The binder covers an exposed N-terminal strand of its target, a Mur ligase C-terminal domain-containing protein from a Pseudomonadota bacterium, along with nearby loops and helical surface.

Target: MMREIVVDVDAARRQDLLGTPRGIHVYDDFAHHPTAVRETLLALRARHPEGRLIAVFEPRSATACRKLHQDDYPPAFAAADVTLLAPLGRGNLPTSEVLDVEAVAAAIRTGGGVAEALGSHERILERVEELARPGDVVALLSNGAFGGVPRRLLERLGASG

The starting design, an 89-residue minibinder: MIARDKNGNLVEITFAENSAELTYFADGIILRLRGSPDKVSDLFVKFIFADYAEIELDDDGNLYLYLEGDDFIFELRATPDNVIIRELR

A model of the two together, with the target as the first chain:
Amino acid sequence: MMREIVVDVDAARRQDLLGTPRGIHVYDDFAHHPTAVRETLLALRARHPEGRLIAVFEPRSATACRKLHQDDYPPAFAAADVTLLAPLGRGNLPTSEVLDVEAVAAAIRTGGGVAEALGSHERILERVEELARPGDVVALLSNGAFGGVPRRLLERLGASG
Amino acid sequence: MIARDKNGNLVEITFAENSAELTYFADGIILRLRGSPDKVSDLFVKFIFADYAEIELDDDGNLYLYLEGDDFIFELRATPDNVIIRELR
Repeated sequence: MMREIVVDVDAARRQDLLGTPRGIHVYDDFAHHPTAVRETLLALRARHPEGRLIAVFEPRSATACRKLHQDDYPPAFAAADVTLLAPLGRGNLPTSEVLDVEAVAAAIRTGGGVAEALGSHERILERVEELARPGDVVALLSNGAFGGVPRRLLERLGASG
Repeated sequence: MIARDKNGNLVEITFAENSAELTYFADGIILRLRGSPDKVSDLFVKFIFADYAEIELDDDGNLYLYLEGDDFIFELRATPDNVIIRELR
């Protein structure tokens, strides 16, 4: 039985800068396919050529939570100075089919990049707060609610001010 | 009008006075995209010329659509409350 969904494309918005608390550029973007992640990070690098780029990625879609793209994610993050990987946004997949975020982080490190797989949304928030400085770009990449991370991060960074 | 994308999936576009609807059938999903004729027609062309298409509808009713062709990448995310699109290249 096919599942049906109706979408009003006239209501669509573009995903853009959420804010610049303390001079930190926070973007919320739903890029999920590795090619889209790569292109998004390249565009942000070009827009902000002098700042560091911190990519935060939550694999949430069924495709992103599966090994299908396992080998494509490490190079997709190449433009980022730091890559933080959140826990999978879905938990109902067999272990043998599930994207291994620690392996992605390890592959990024083997290629010379900086990456951490973190065990919770709270750890993601804490780590971004520890790392981010004025001039940095934080790209929050998730196609779901991300446990409220985008809103919570803006609040934490703005509260310091 | 009806056509097939490069993977053989059916895509149909229909027009009303001030609107259009695209219907795409893939992976156990019926996707209906409604809107202004220009936007929906542009999407119809993207479905036809995409070399790669990915569509996913999760248990919460959230849609992800990714289309990639020679000179475009198109992404759409729809939740019950929000529709976000992004086009690269």

All structures here are computed rather than measured, so read every change in binding as a prediction. Each mutant is made from, and compared with, the best design so far, called the parent. Residues belong to the binder unless labelled as the target's.

## Mutant 1

Q: Gly35 in strand 4 grazes target Asp8, Val9 and Asp10. Val83 in strand 8 rests against target Val7 and Ala12 and pairs backbones with target Arg13. What does G35R/V83W do?

A: Predicted affinity falls, and the binder cannot be placed reliably. Either large side chain may crowd the interface.

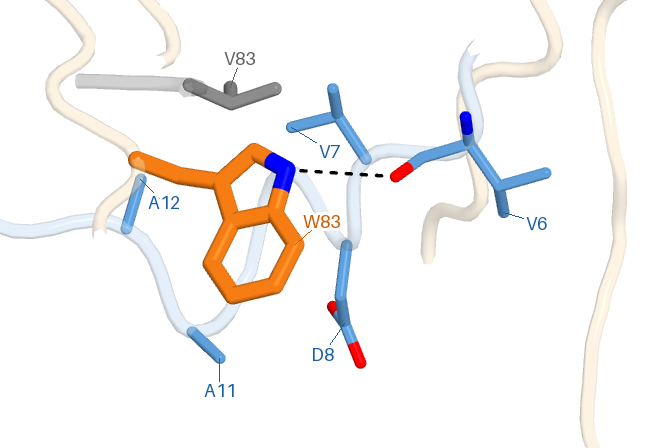
V83W beside target Val7 and Ala12, with the old side chain gray, the new one orange and target residues blue. Throughout, dashed lines are the polar contacts of just the one model drawn; the text counts only contacts that most of the models share.

## Mutant 2

Q: Glu56 in strand 5 touches target Ser61 and hydrogen-bonds to target Ala62's backbone. Ile84 in strand 8 contacts target Gln15 and Phe30. How does E56D/I84F fare?

A: It is predicted to boost binding and becomes the parent. Asp56 adds a salt bridge to target Arg90, and Phe84 also reaches target Arg13. Charge pairing or broader aromatic packing could be responsible.

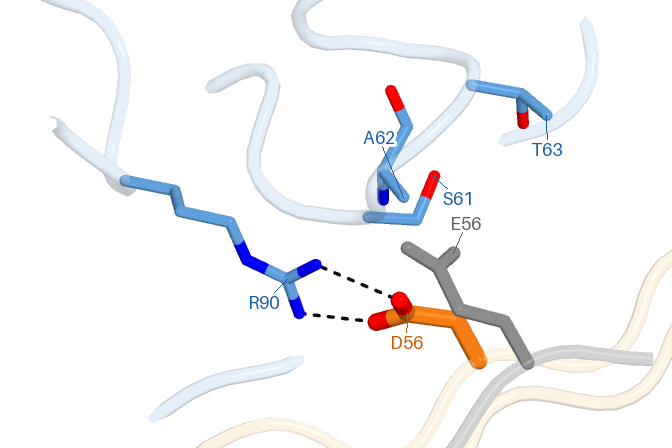
E56D with target Ser61, Ala62 and Arg90.

## Mutant 3

Q: Ile29 in strand 4 skims the target's N-terminus, while Asp56 engages target Ser61, Ala62 and Arg90. What follows from I29K/D56V?

A: Predicted affinity falls. Lys29 stays peripheral, but Val56 retains only target Ser61. Losing the carboxylate's hydrogen bond and salt bridge is the likelier cause.

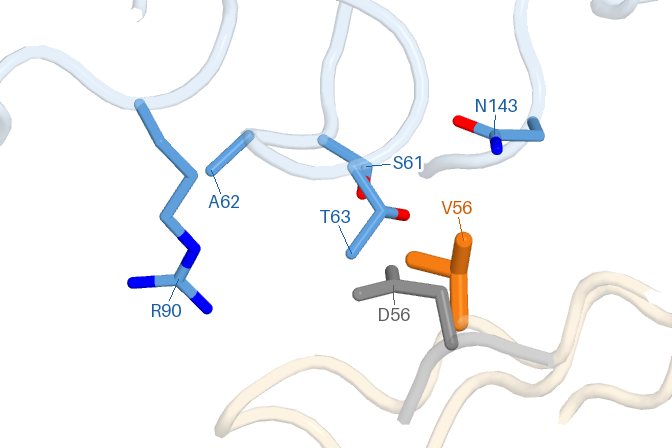
D56V near target Ser61, Ala62 and Arg90.

## Mutant 4

Q: Arg34 (strand 4) contacts target Val6, Leu57 (strand 5) target Arg3 and Ile5, and Tyr64 (strand 6) target Phe30, His32 and His33. What about R34M/L57Y/Y64N?

A: The trio is predicted to diminish binding. Met34 preserves its contacts, Tyr57 loses a backbone hydrogen bond to target Arg3, and Asn64 trades target Phe30 and His33 for target Asn143. Either disruption could matter.

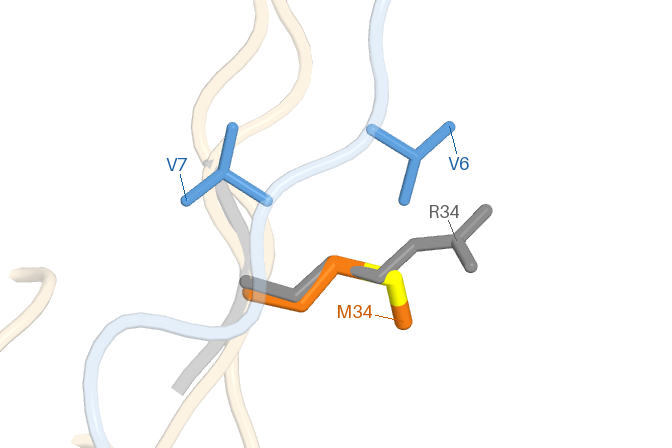
R34M alongside target Val6 and Val7.

## Mutant 5

Q: Ile29 is peripheral, Tyr66 (strand 6) touches target His33 and Ala36, and Arg86 (strand 8) forms a salt bridge with target Asp29 beside target Phe30. What does I29M/Y66F/R86H do?

A: Predicted affinity is about unchanged, and the parent stays. Met29 remains marginal, while Phe66 and His86 keep their packing. The salt bridge disappears, suggesting it contributes little.

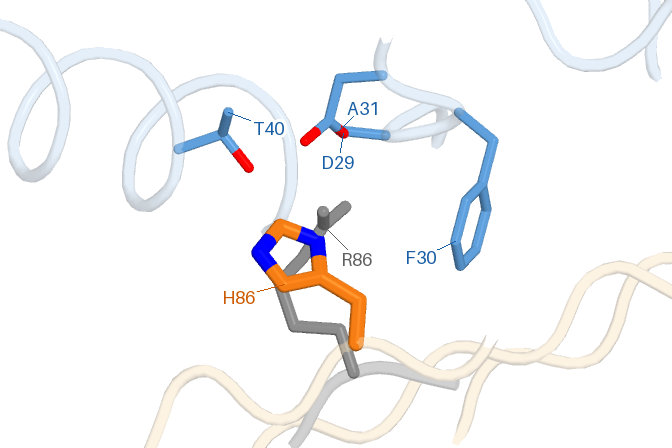
R86H with target Asp29, Phe30 and Thr40.

## Mutant 6

Q: Loop residue Ser36 hydrogen-bonds to target Asp10, and Leu88 in strand 8 touches target Ala36. How does S36K/L88F compare?

A: Predicted affinity rises, and both substitutions carry forward. Lys36 lies against target Asp10, keeping the backbone hydrogen bond, while Phe88 spreads over target Ala36, Glu39 and Thr40. Fuller coverage of that helix may help, though neither substitution is tested alone.

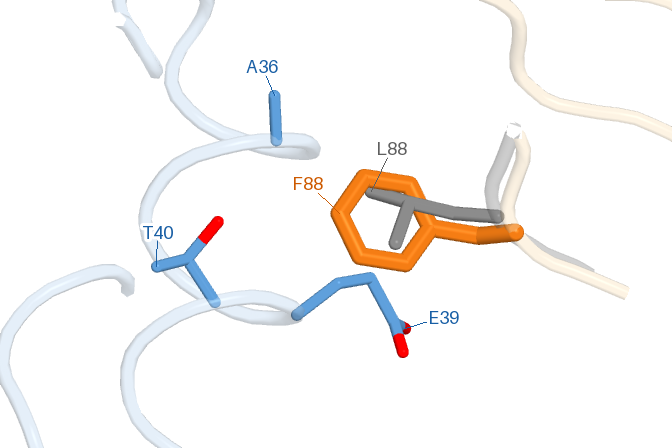
L88F against target Ala36, Glu39 and Thr40.

## Mutant 7

Q: Lys36 contacts target Asp10, Asp56 pairs with target Arg90, and Tyr66 now hydrogen-bonds to target His33. What happens with K36S/D56E/Y66F?

A: This set is predicted to diminish binding. Ser36 swaps packing for a hydrogen bond, Glu56 keeps all of aspartate's contacts, and Phe66 loses its hydrogen bond and its contact with target Ala36. Reduced packing may contribute, but the contacts identify no single cause.

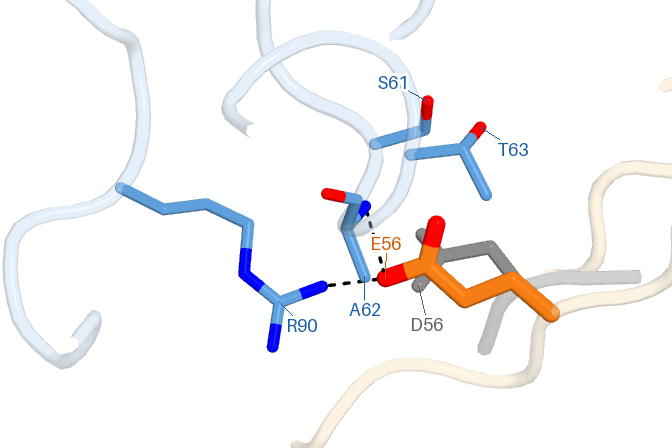
D56E beside target Ser61, Ala62 and Arg90.

## Mutant 8

Q: Tyr52 in strand 5 leans on target His33, and Val83 on target Val7 and Ala12. What is the effect of Y52F/V83I?

A: Predicted affinity falls. Phe52 makes no consistent target contact, while Ile83 adds target Asp8. Position 52 may need a polar tip, or position 83 may lack room for extra bulk.

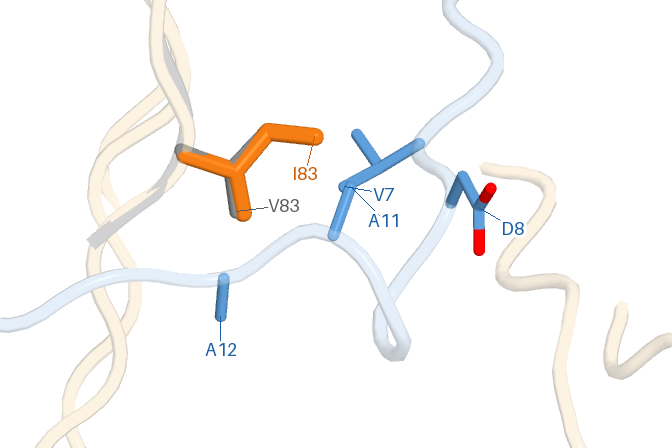
V83I among target Val7, Asp8 and Ala12.

## Mutant 9

Q: Glu75 in strand 7 touches target Phe30 and Ala36 and hydrogen-bonds to target His32's backbone. What does E75I do?

A: It is predicted to diminish binding. Ile75 keeps only target Phe30. A branched hydrocarbon probably suits the nearby polar backbone less well than a carboxylate does.

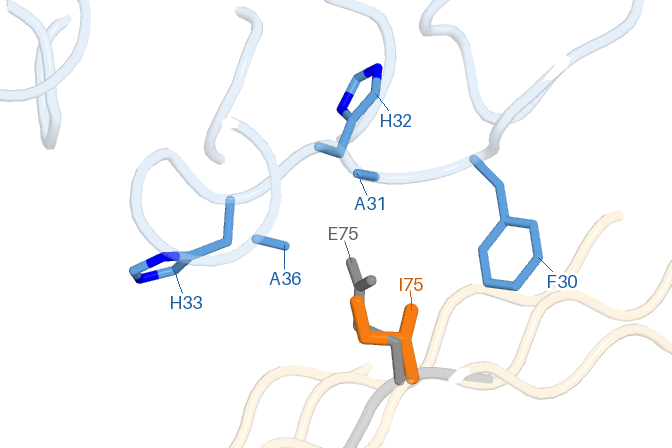
E75I with target Phe30, His32 and Ala36.

## Mutant 10

Q: Arg86 pairs with target Asp29, touches target Phe30 and hydrogen-bonds to target Thr40. How does R86N fare?

A: Predicted affinity holds roughly steady, so the parent is retained. Asn86 hydrogen-bonds to target Asp29 and still meets target Phe30. Positive charge again looks dispensable here.

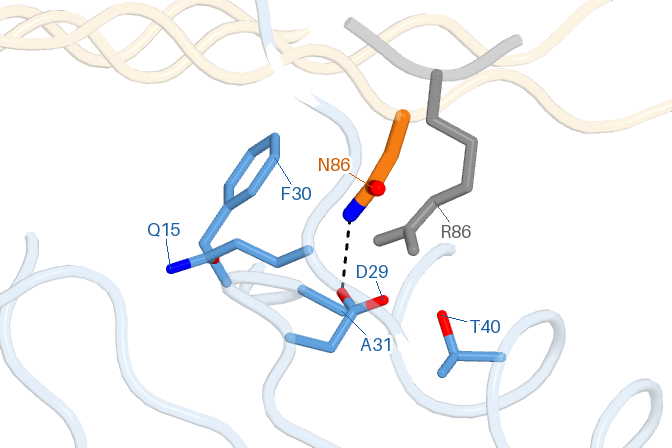
R86N near target Asp29, Phe30 and Thr40.

## Mutant 11

Q: Leu33 in strand 4 sits against target Val7 and Val9, and Glu75 bonds to target His32's backbone. What comes of L33K/E75Q?

A: Predicted affinity falls. Lys33 loses target Val9, as do Arg34 and Lys39. Gln75 gains target Ala31 but drops the hydrogen bond. Placing a charge among valines is plausibly costly, and removing the acid may be too.

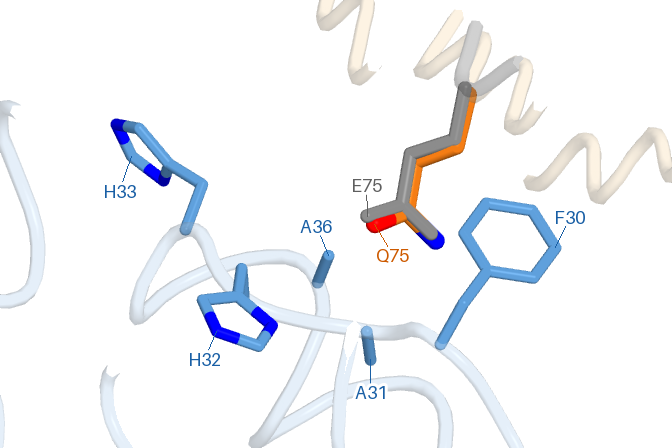
E75Q beside target Phe30, Ala31 and His32.

## Mutant 12

Q: Arg77 in strand 7 lies against target Phe30 and Asn143 and hydrogen-bonds to the backbone of target Asn143 and Gly144. What does R77L do?

A: It is predicted to boost binding, giving a new parent. Leu77 keeps both packing partners without the hydrogen bonds. A compact hydrophobic group likely costs less to bury beside the aromatic ring than a charge does.

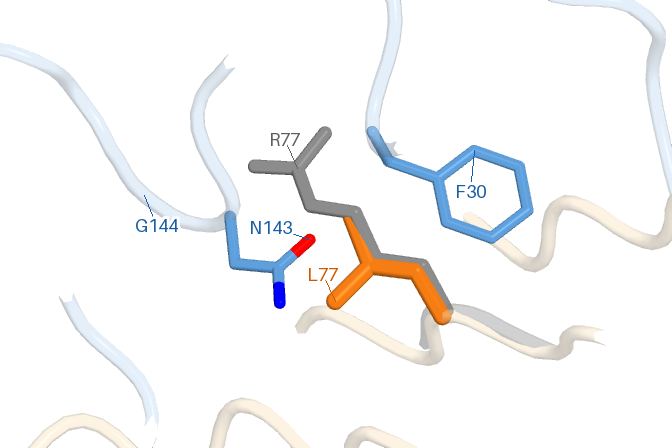
R77L with target Phe30, Asn143 and Gly144.

## Mutant 13

Q: Loop residue Asp59 only brushes target Arg3, and Tyr66 hydrogen-bonds to target His33. What about D59N/Y66F?

A: Predicted binding hardly moves, and the parent stays. Asn59 remains marginal, and Phe66 still touches target His33, so the hydroxyl seems unnecessary.

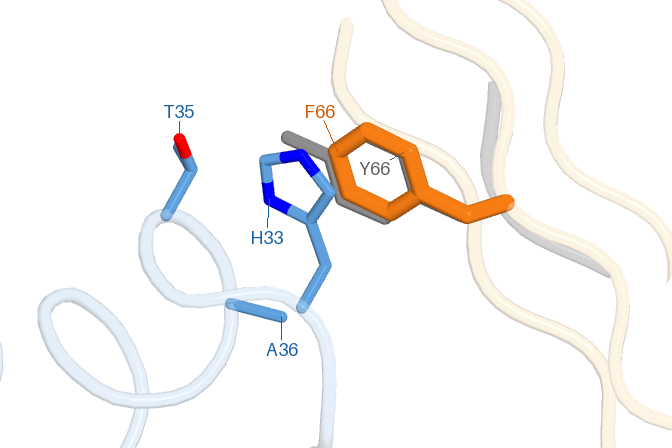
Y66F near target His33, Thr35 and Ala36.

## Mutant 14

Q: With Asp59 grazing target Arg3 and Leu77 against target Phe30 and Asn143, how does D59N/L77K compare?

A: Predicted affinity falls sharply. Asn59 has no stable target contact. Lys77 gains a salt bridge to target Asp28 but loses target Asn143, and strand 5 contacts shift. Since D59N was tolerated in the previous mutant, returning a charge to position 77 is the probable cause.

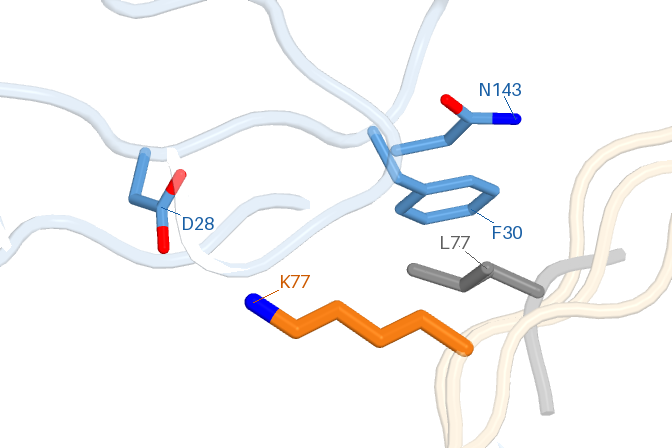
L77K among target Asp28, Phe30 and Asn143.

## Mutant 15

Q: Tyr52 and Tyr66 both contact target His33, while Glu75 meets target Phe30, His32 and Ala36. What does Y52E/Y66F/E75D do?

A: Predicted affinity rises, and all three are kept. Glu52 hydrogen-bonds to target His33, and Phe66 covers target His33, Thr35 and Ala36. Asp75 touches only target Phe30, while Tyr64 takes over the bond to target His32's backbone. Y66F brought no evident gain earlier, so the acids or the combination may be responsible.

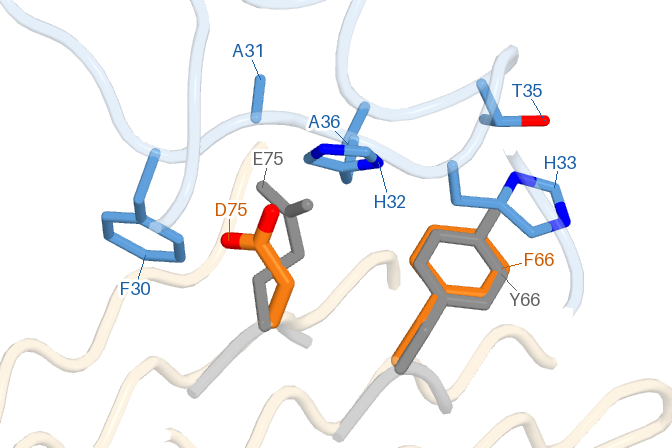
E75D and Y66F with target Phe30, His32, His33, Thr35 and Ala36.

## What the target wants

Mutant 15 is the best overall, with predicted binding far better than the starting design's. It carries S36K/Y52E/E56D/Y66F/E75D/R77L/I84F/L88F.

Final sequence: MIARDKNGNLVEITFAENSAELTYFADGIILRLRGKPDKVSDLFVKFIFADEAEIDLDDDGNLYLFLEGDDFIFDLLATPDNVFIREFR

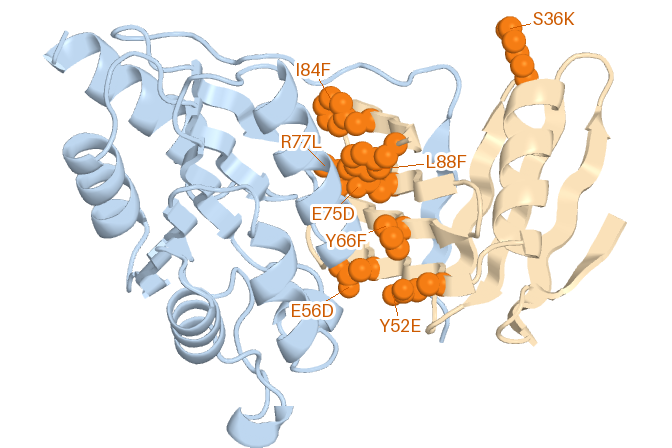
The final complex, with the target pale blue, the binder pale orange and side chains that differ from the start as orange spheres.

The predictions favor a binder whose residues 28 to 34 pair backbones with the target from Arg3 to Val9, backed by hydrophobic Leu33 and small Val83. Around target Phe30, they favor leucine at 77, the one gain traced to a single substitution, and an acid at 75.

Evidence from combined substitutions supports aromatic rings at 64, 84 and 88, lysine at 36, a hydrogen-bonding group at 52 for target His33, and aspartate at 56 for target Ala62 and Arg90. Position 86 tolerates several polar side chains, and 66 accepts tyrosine or phenylalanine.

The models argue against positive charge at 77 and isoleucine at 75, and less directly against charge at 33, valine at 56 and added bulk at 35 or 83.